Client: My target is a pyridoxamine 5'-phosphate oxidase N-terminal domain-containing protein from Micromonosporaceae: MRTGEQAIGAESDLCHVGHWLAEVQEATFRRARPATEGAYPPENRMSGPQLVAQLTSGRYGVLATSRTDGRPHAVPTGLVLHHRSVWLPVTGGAVRLANVAAHPWASVVMIEGDGPTHALVILEGPAVVDRPDQGVLRTARQEMSWASSWIRLSPEKVFSYAGSALRSA

The starting antibody Fv: VH: EVQLVQSGAEVKKPGESLKISCKGSGYDFTAYDIGWVRQMPGKGLEWMGIIYPDVSNTRYSPSFQGQVTISADKSISTAYLQWSSLKASDTAMYYCARTDYWFLNMEFWGQGTLVTVSS VL: DIQMTQSPSSLSASVGDRVTITCRASQSIYDDVNWYQQKPGKAPKLLIYAASKLQSGVPSRFSGSGSGTDFTLTISSLQPEDFATYYCQQDDETPYTFGQGTKVEVK

Structure prediction before any mutation:
Amino acid sequence: MRTGEQAIGAESDLCHVGHWLAEVQEATFRRARPATEGAYPPENRMSGPQLVAQLTSGRYGVLATSRTDGRPHAVPTGLVLHHRSVWLPVTGGAVRLANVAAHPWASVVMIEGDGPTHALVILEGPAVVDRPDQGVLRTARQEMSWASSWIRLSPEKVFSYAGSALRSA
Amino acid sequence: EVQLVQSGAEVKKPGESLKISCKGSGYDFTAYDIGWVRQMPGKGLEWMGIIYPDVSNTRYSPSFQGQVTISADKSISTAYLQWSSLKASDTAMYYCARTDYWFLNMEFWGQGTLVTVSS
Amino acid sequence: DIQMTQSPSSLSASVGDRVTITCRASQSIYDDVNWYQQKPGKAPKLLIYAASKLQSGVPSRFSGSGSGTDFTLTISSLQPEDFATYYCQQDDETPYTFGQGTKVEVK
């Protein structure tokens, strides 16, 4: 199947998400402390398309949340990029559900490779327990069929680093 | 076995309030969502809205937003559809159905509640 | 909102006929379509979900196909118990709209 308007619309949505992530990253570094900015040289920062590629890669990341008493909690996590959110699959009763209910903020870190192939993405933002629609469920029922709850992270900060072999696709 | 049992038929006058029920059994009520469907006499199926009991959220069709209230009481595994002021045009059969978690289809249906609104 | 347009509104058929009912969505909805059967005085019964997946307990003479905007329900050899009204429904995004229905009647 193909209708020109519908096919173009779906690609436009991914383009819009990529442009938005790049804008969030730009704003993030505009407000960053000098030490943080220096750790992520502008030439090593990922483009919007590269950020989308990383977030749709199917690789695991690490989800960090805060316990009620402030102690950190970090676990491996899959993720699904859908519109302007990252959806994180969760088993019912998991500690991270209670953490985001009490402290609605989370961080996701994706790391791979080394040296020239090093790739890093950090997303930070508000996080809530929520119910996904078909845009998430189509992927999840094939790859994350164990998930009984979901956390939705809305990125407000984006940091990234691409090694020399990955830059400027 | 999964069952959805709806409250009995109602005969009402315009302007009266009404709350009809849909009781689920044979499954974890909070793990699945409940949708409501209207069928006016001789007409097709109309999706009214859905309630997500585990997070207490609702979504309504625009045609029904502000016209009805969908709610649930998890402690007794029951969903509700409510009018504050019935109209003659509300005369219809009303179904509840359990929506599948993954595929969002309506696999299990209540038997229906006939609501008749006449002066 | 996503509109679902069924065709035809009604049809007449004989036992043994191949029956085809179509449903068109106003925008691409992948395979997010369900098909239901309803007999007079009864609640709808799910036949097909995800455009082509046969619900448990539904006879294999029922099949669904399509993706994107155009979807088809087929009954390969109509049986006496298949005279009913059929509805498509999209579940891609709320409101999860139904088609207007197709009544299958005895010829």

How does it sit?

Consultant: Every structure and effect here is predicted, with no binding measurements behind it. Numbering is sequential along each chain.

The Fv covers a target helix and nearby loops. In CDR-H3, VH Trp102 lies against target Leu137, Ala140, Arg141 and Ser145, with VH Phe103 and Leu104 also on the helix. VH Asp33, Tyr52 and Tyr101 meet the target's loop residue Arg131. VL Asp32 and Asp92 form salt bridges with target Arg138, and VL Asp91 hydrogen-bonds to target Gln134.

Client: What about serine in place of VH Asn57, arginine in place of VH Tyr101 and proline in place of VH Phe103?

Consultant: The calculation strongly disfavors this variant, and no reliable pose emerges. Arginine would bring positive charge toward target Arg131, while proline lacks a backbone NH and could disrupt the hydrogen bond from VH Phe103 to target Gln134. Either might contribute.

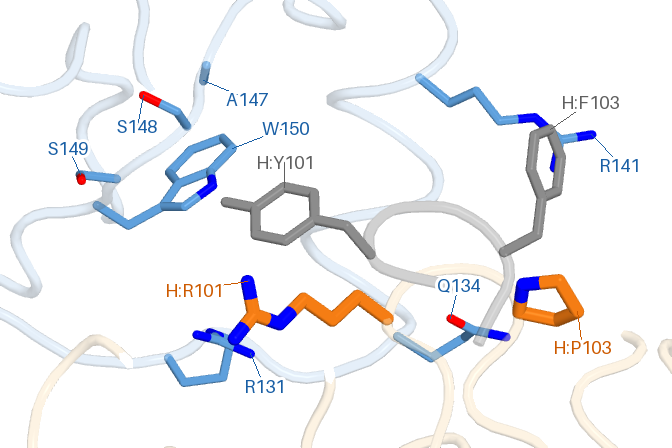
VH Tyr101 to arginine and Phe103 to proline near target Arg131, Gln134 and Arg141, with old side chains gray, new ones orange and target residues blue. Dashes in these pictures mark polar contacts in a single prediction; only those that persist from model to model count as bonds in the text.

Client: And isoleucine in place of VL Tyr30, with asparagine in place of VL Asp92?

Consultant: That comes out ahead in the prediction and becomes the incumbent. In CDR-L1, isoleucine keeps the tyrosine's contact with target Arg138 and adds target Ala7. Asparagine gives up a salt bridge and only grazes Arg138. The added nonpolar contact may outweigh that loss, but the two effects cannot be separated.

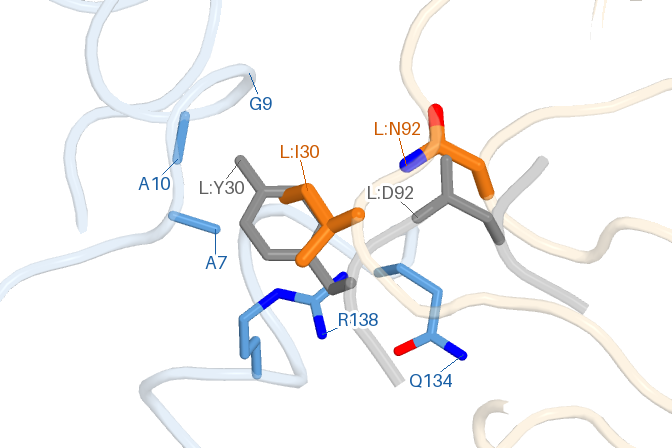
VL Tyr30 to isoleucine and Asp92 to asparagine, with target Ala7, Gln134 and Arg138.

Client: How about lysine in place of VH Asp33 and glutamine in place of VL Ser28?

Consultant: It falls far behind the incumbent in the prediction, without a dependable pose. VL Ser28 has no stable contact to lose, so I suspect the lysine, which reverses the charge that pairs with target Arg131.

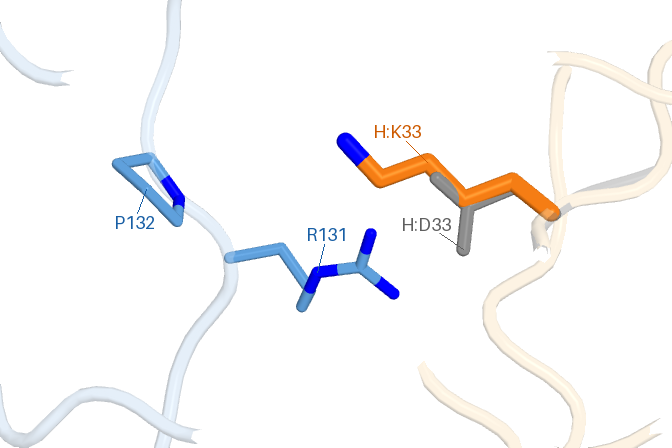
VH Asp33 to lysine, overlaid on the earlier pose beside target Arg131 and Pro132.

Client: Take glutamine in place of VH Asn57, leucine in place of VH Phe103, glutamate in place of VL Asp91 and arginine in place of VL Glu93.

Consultant: This variant is predicted to bind much more weakly, and its placement is uncertain. VH Phe103 and VL Asp91 both hydrogen-bond to target Gln134, so that shared site may be disturbed. The other two positions make only glancing contacts.

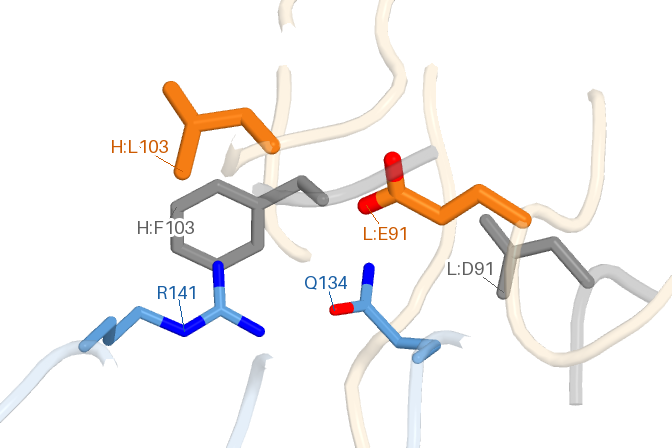
VH Phe103 to leucine and VL Asp91 to glutamate, with target Gln134 and Arg141.

Client: What of asparagine in place of VH Tyr101 and glutamate in place of VL Asn92?

Consultant: The pair comes out behind in the prediction. Glutamate restores a salt bridge to target Arg138, and asparagine hydrogen-bonds to target Arg131. However, the tyrosine's packing and its hydrogen bonds to the target's Ser148 backbone and Trp150 disappear, which may cost more in this setting than the new bonds repay.

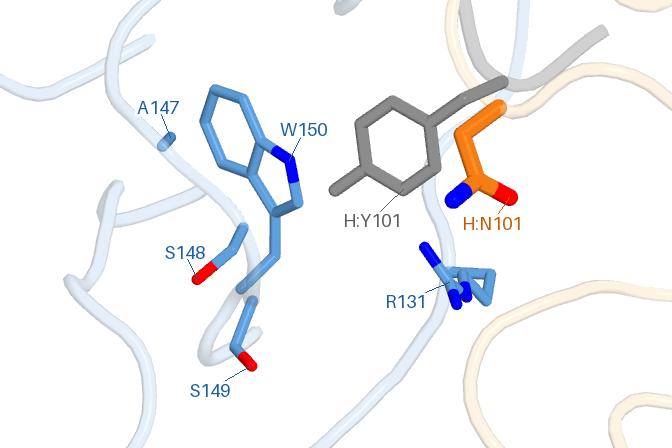
VH Tyr101 to asparagine, with target Arg131, Ser148 and Trp150.

Client: Suppose CDR-L3 has glycine in place of VL Asp91, glutamate in place of VL Asn92 and arginine in place of VL Glu93.

Consultant: That is heavily disfavored by the calculation, leaving no trustworthy pose. Glycine removes a side-chain hydrogen bond to target Gln134. VL Glu93 only brushes target His83 and Asp133, but arginine there adds positive charge near an arginine-rich surface, a possible liability.

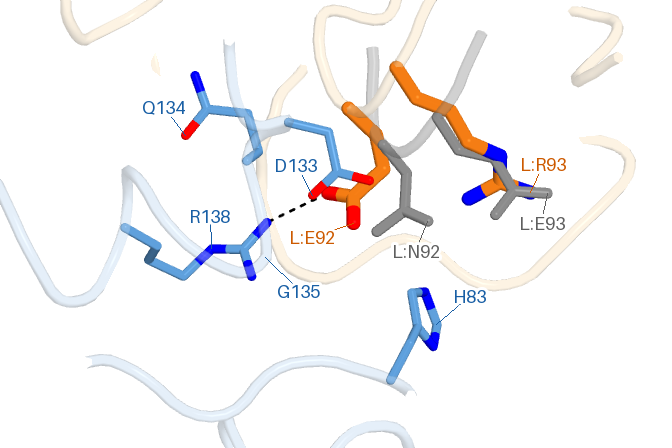
VL Asn92 to glutamate and Glu93 to arginine, with target His83, Asp133 and Arg138.

Client: Consider aspartate in place of VH Tyr52, phenylalanine in place of VH Asp54, tyrosine in place of VH Trp102 and tyrosine in place of VL Asn92.

Consultant: Predicted binding is far weaker, with no convincing pose. Two substantial contacts change together: VH Tyr52 loses the ring that rests on target Arg131, and the smaller ring at VH 102 probably covers less of the target helix.

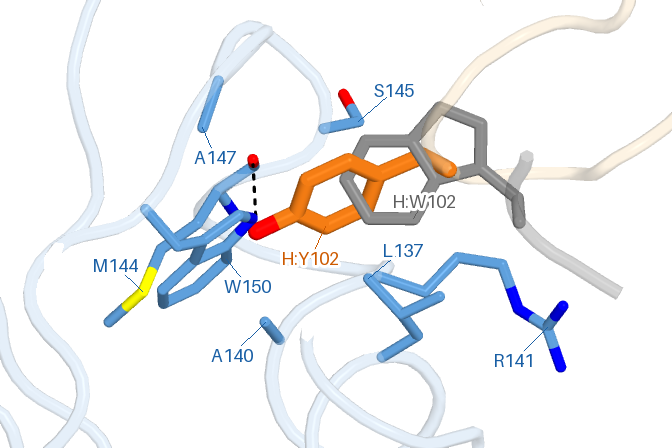
VH Trp102 to tyrosine, with target Leu137, Ala140, Arg141 and Ser145.

Client: And aspartate in place of VH Phe103, glutamate in place of VL Asn92 and arginine in place of VL Glu93?

Consultant: It lands well behind in the prediction, with the pose unresolved. Both new acids could suit the target's Arg141 and Arg138, so the old contacts explain little. Arginine at VL 93 recurs in variants that lose their pose, making it a suspect, though it never appears alone.

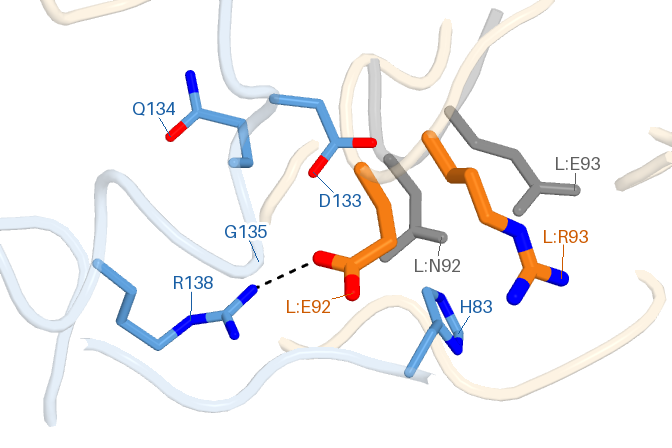
VL Asn92 to glutamate and Glu93 to arginine, beside target Asp133, Gln134 and Arg138.

Client: What about glutamate in place of VH Asp33, serine in place of VL Asp32 and glutamate in place of VL Asn92?

Consultant: The calculation favors this variant, and it takes over as incumbent. Target Arg138 changes partners: its salt bridge now comes from VL Glu92, while VL Ser32 supplies a hydrogen bond. One acid with a neutral neighbor may engage it without crowding negative charges. VH Glu33 packs against target Arg131 without the former salt bridge, and VH Tyr52 and Leu104 gain contacts with target Asp130 and Asp133, respectively.

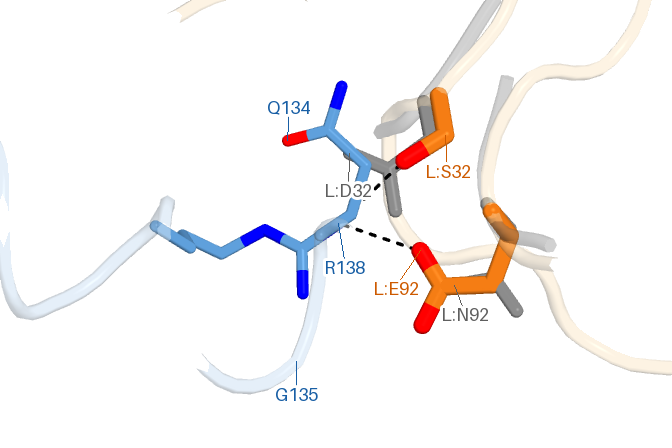
VL Asn92 to glutamate and Asp32 to serine, with target Gln134 and Arg138.

Client: How does it fare with serine in place of VH Leu104, glutamine in place of VL Asp91 and histidine in place of VL Glu92?

Consultant: It is predicted to bind far more weakly, and no pose is credible. Serine is probably too small to replace leucine's packing against target Asp133, Gln134 and Leu137. Histidine removes the acid paired with target Arg138, and glutamine alters a hydrogen-bond partner of Gln134.

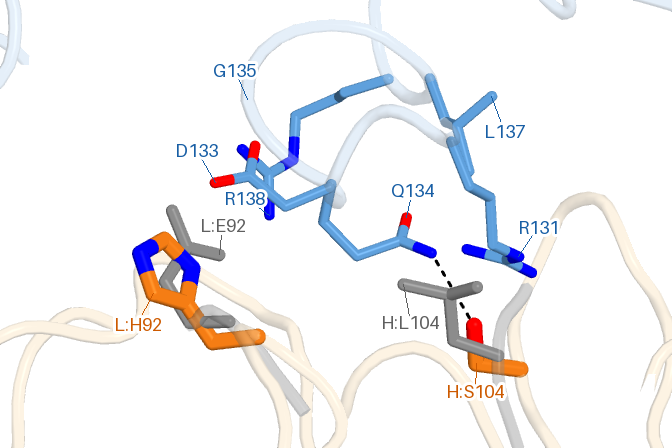
VH Leu104 to serine and VL Glu92 to histidine, with target Gln134, Leu137 and Arg138.

Client: Take phenylalanine in place of VH Asp54, asparagine in place of VH Tyr101, aspartate in place of VH Phe103 and glycine in place of VL Asp91.

Consultant: This combination is predicted to bind more tightly, so it is the new incumbent. VH Phe54 packs against target Val129, which aspartate hardly reached, and VH Asp103 replaces packing on target Arg141 with a salt bridge. VH Asn101 still touches target Arg131 but sheds the tyrosine's hydrogen bonds, and VL Asp31 loses a salt bridge to target Arg138. VL Gly91 drops its bond to target Gln134, which now bonds to the backbones of VH Trp102 and VL Glu92.

Each mutation has already appeared in a disfavored variant, so its value seems to depend on the accompanying residues.

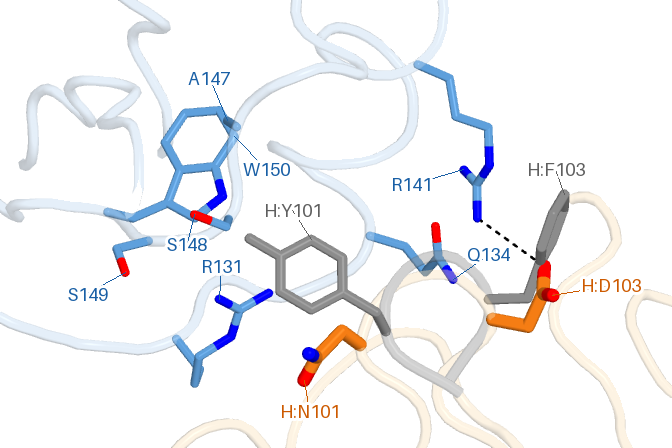
VH Tyr101 to asparagine and Phe103 to aspartate, with target Arg131, Gln134 and Arg141.

Client: And arginine in place of VH Tyr52, tryptophan in place of VH Phe54, glutamine in place of VH Asp103 and serine in place of VH Leu104?

Consultant: That is strongly disfavored by the calculation, and the Fv shifts. Arginine makes no lasting contact where tyrosine covered target Val129 through Arg131, and tryptophan moves to target Leu97 and Ala98. Glutamine loses the salt bridge to target Arg141. Serine hydrogen-bonds to target Arg131 and Gln134, but the new polar contacts apparently cannot compensate for the losses.

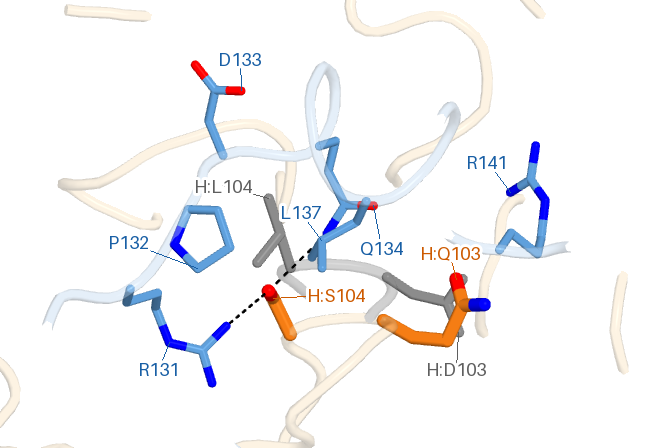
VH Leu104 to serine and Asp103 to glutamine, with target Arg131, Gln134, Leu137 and Arg141.

Client: What about phenylalanine in place of VH Trp102 and aspartate in place of VL Glu92?

Consultant: The prediction puts this far behind, with no reliable pose. Both mutations keep the chemical class but shorten the reach. Phenylalanine may not span target Leu137 to Ser145, and aspartate may meet target Arg138 less well in this arrangement.

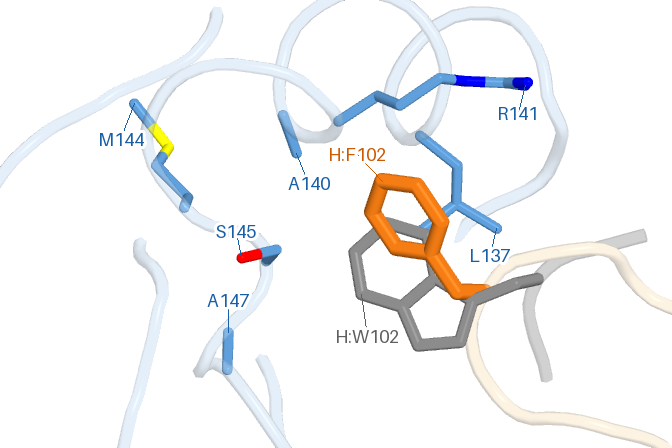
VH Trp102 to phenylalanine, with target Leu137, Ala140, Arg141 and Ser145.

Client: Suppose we have serine in place of VH Tyr52, alanine in place of VH Asn101, tyrosine in place of VH Trp102 and threonine in place of VH Asp103.

Consultant: Much weaker binding is predicted, and the placement is unclear. Smaller side chains probably thin the packing at both target Arg131 and the helix, while threonine cannot form the salt bridge to target Arg141.

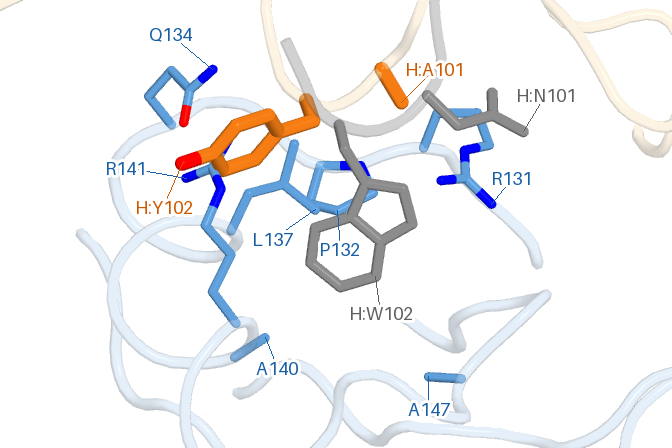
VH Trp102 to tyrosine and Asn101 to alanine, overlaid on the earlier pose near target Arg131, Leu137 and Arg141.

Client: And phenylalanine in place of VH Tyr52, isoleucine in place of VH Asn101, alanine in place of VH Asp103 and proline in place of VL Ser28?

Consultant: The calculation disfavors it by a wide margin and yields no dependable pose. Phenylalanine keeps the ring, so I would look first to the lost charge facing target Arg141. Branched isoleucine beside target Arg131, or proline constraining CDR-L1, could also matter.

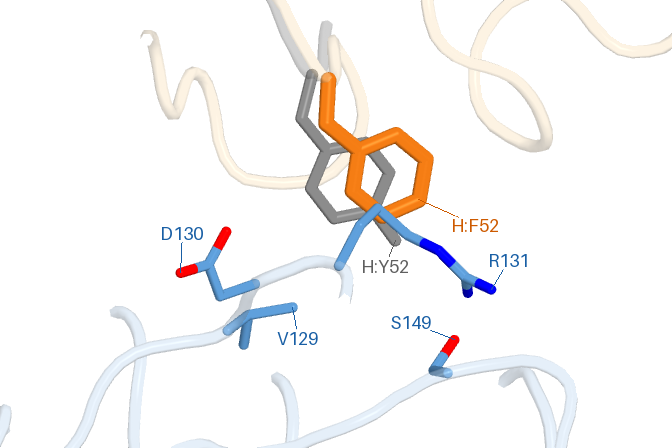
VH Tyr52 to phenylalanine, overlaid on the earlier pose beside target Val129, Asp130 and Arg131.

Client: Which design is best overall?

Consultant: The incumbent, carrying VH Glu33, Phe54, Asn101 and Asp103 with VL Ile30, Ser32, Gly91 and Glu92. It comes out far ahead of the start in the prediction, with a confidently modelled interface.

Its sequences: VH: EVQLVQSGAEVKKPGESLKISCKGSGYDFTAYEIGWVRQMPGKGLEWMGIIYPFVSNTRYSPSFQGQVTISADKSISTAYLQWSSLKASDTAMYYCARTDNWDLNMEFWGQGTLVTVSS VL: DIQMTQSPSSLSASVGDRVTITCRASQSIIDSVNWYQQKPGKAPKLLIYAASKLQSGVPSRFSGSGSGTDFTLTISSLQPEDFATYYCQQGEETPYTFGQGTKVEVK

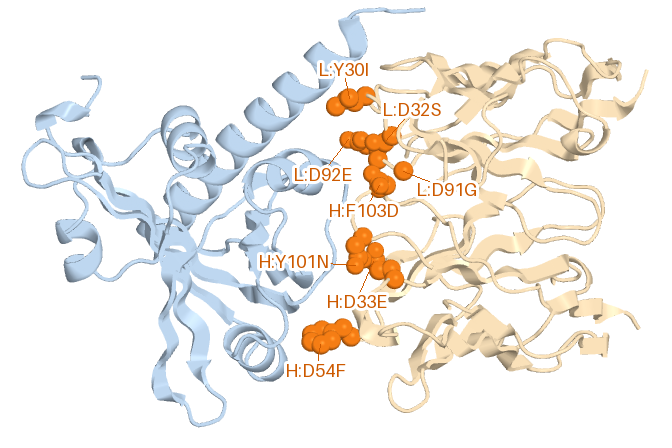
The whole final complex, with the target pale blue, the binder pale orange and side chains that differ from the start as orange spheres.

Client: So what does this target want?

Consultant: The predictions favor large hydrophobic side chains against its helix, namely VH Trp102 and Leu104, flanked by acids: VH Asp103 for target Arg141 and VL Glu92 for target Arg138. VL Ile30 and Ser32 support the latter with packing and a hydrogen bond, while target Gln134 bonds to the binder's backbone.

Along target Val129 to Arg131, they favor aromatic packing from VH Tyr52 and Phe54, with VH Glu33 against Arg131 and VH Asn57 and Arg59 engaging Asp130.

They argue against shrinking VH Trp102 or Leu104, replacing VH Tyr52, neutralizing VH Asp103, or adding positive charge at VH 33, VH 101 or VL 93. Since every variant combines mutations, these preferences are inferred from patterns.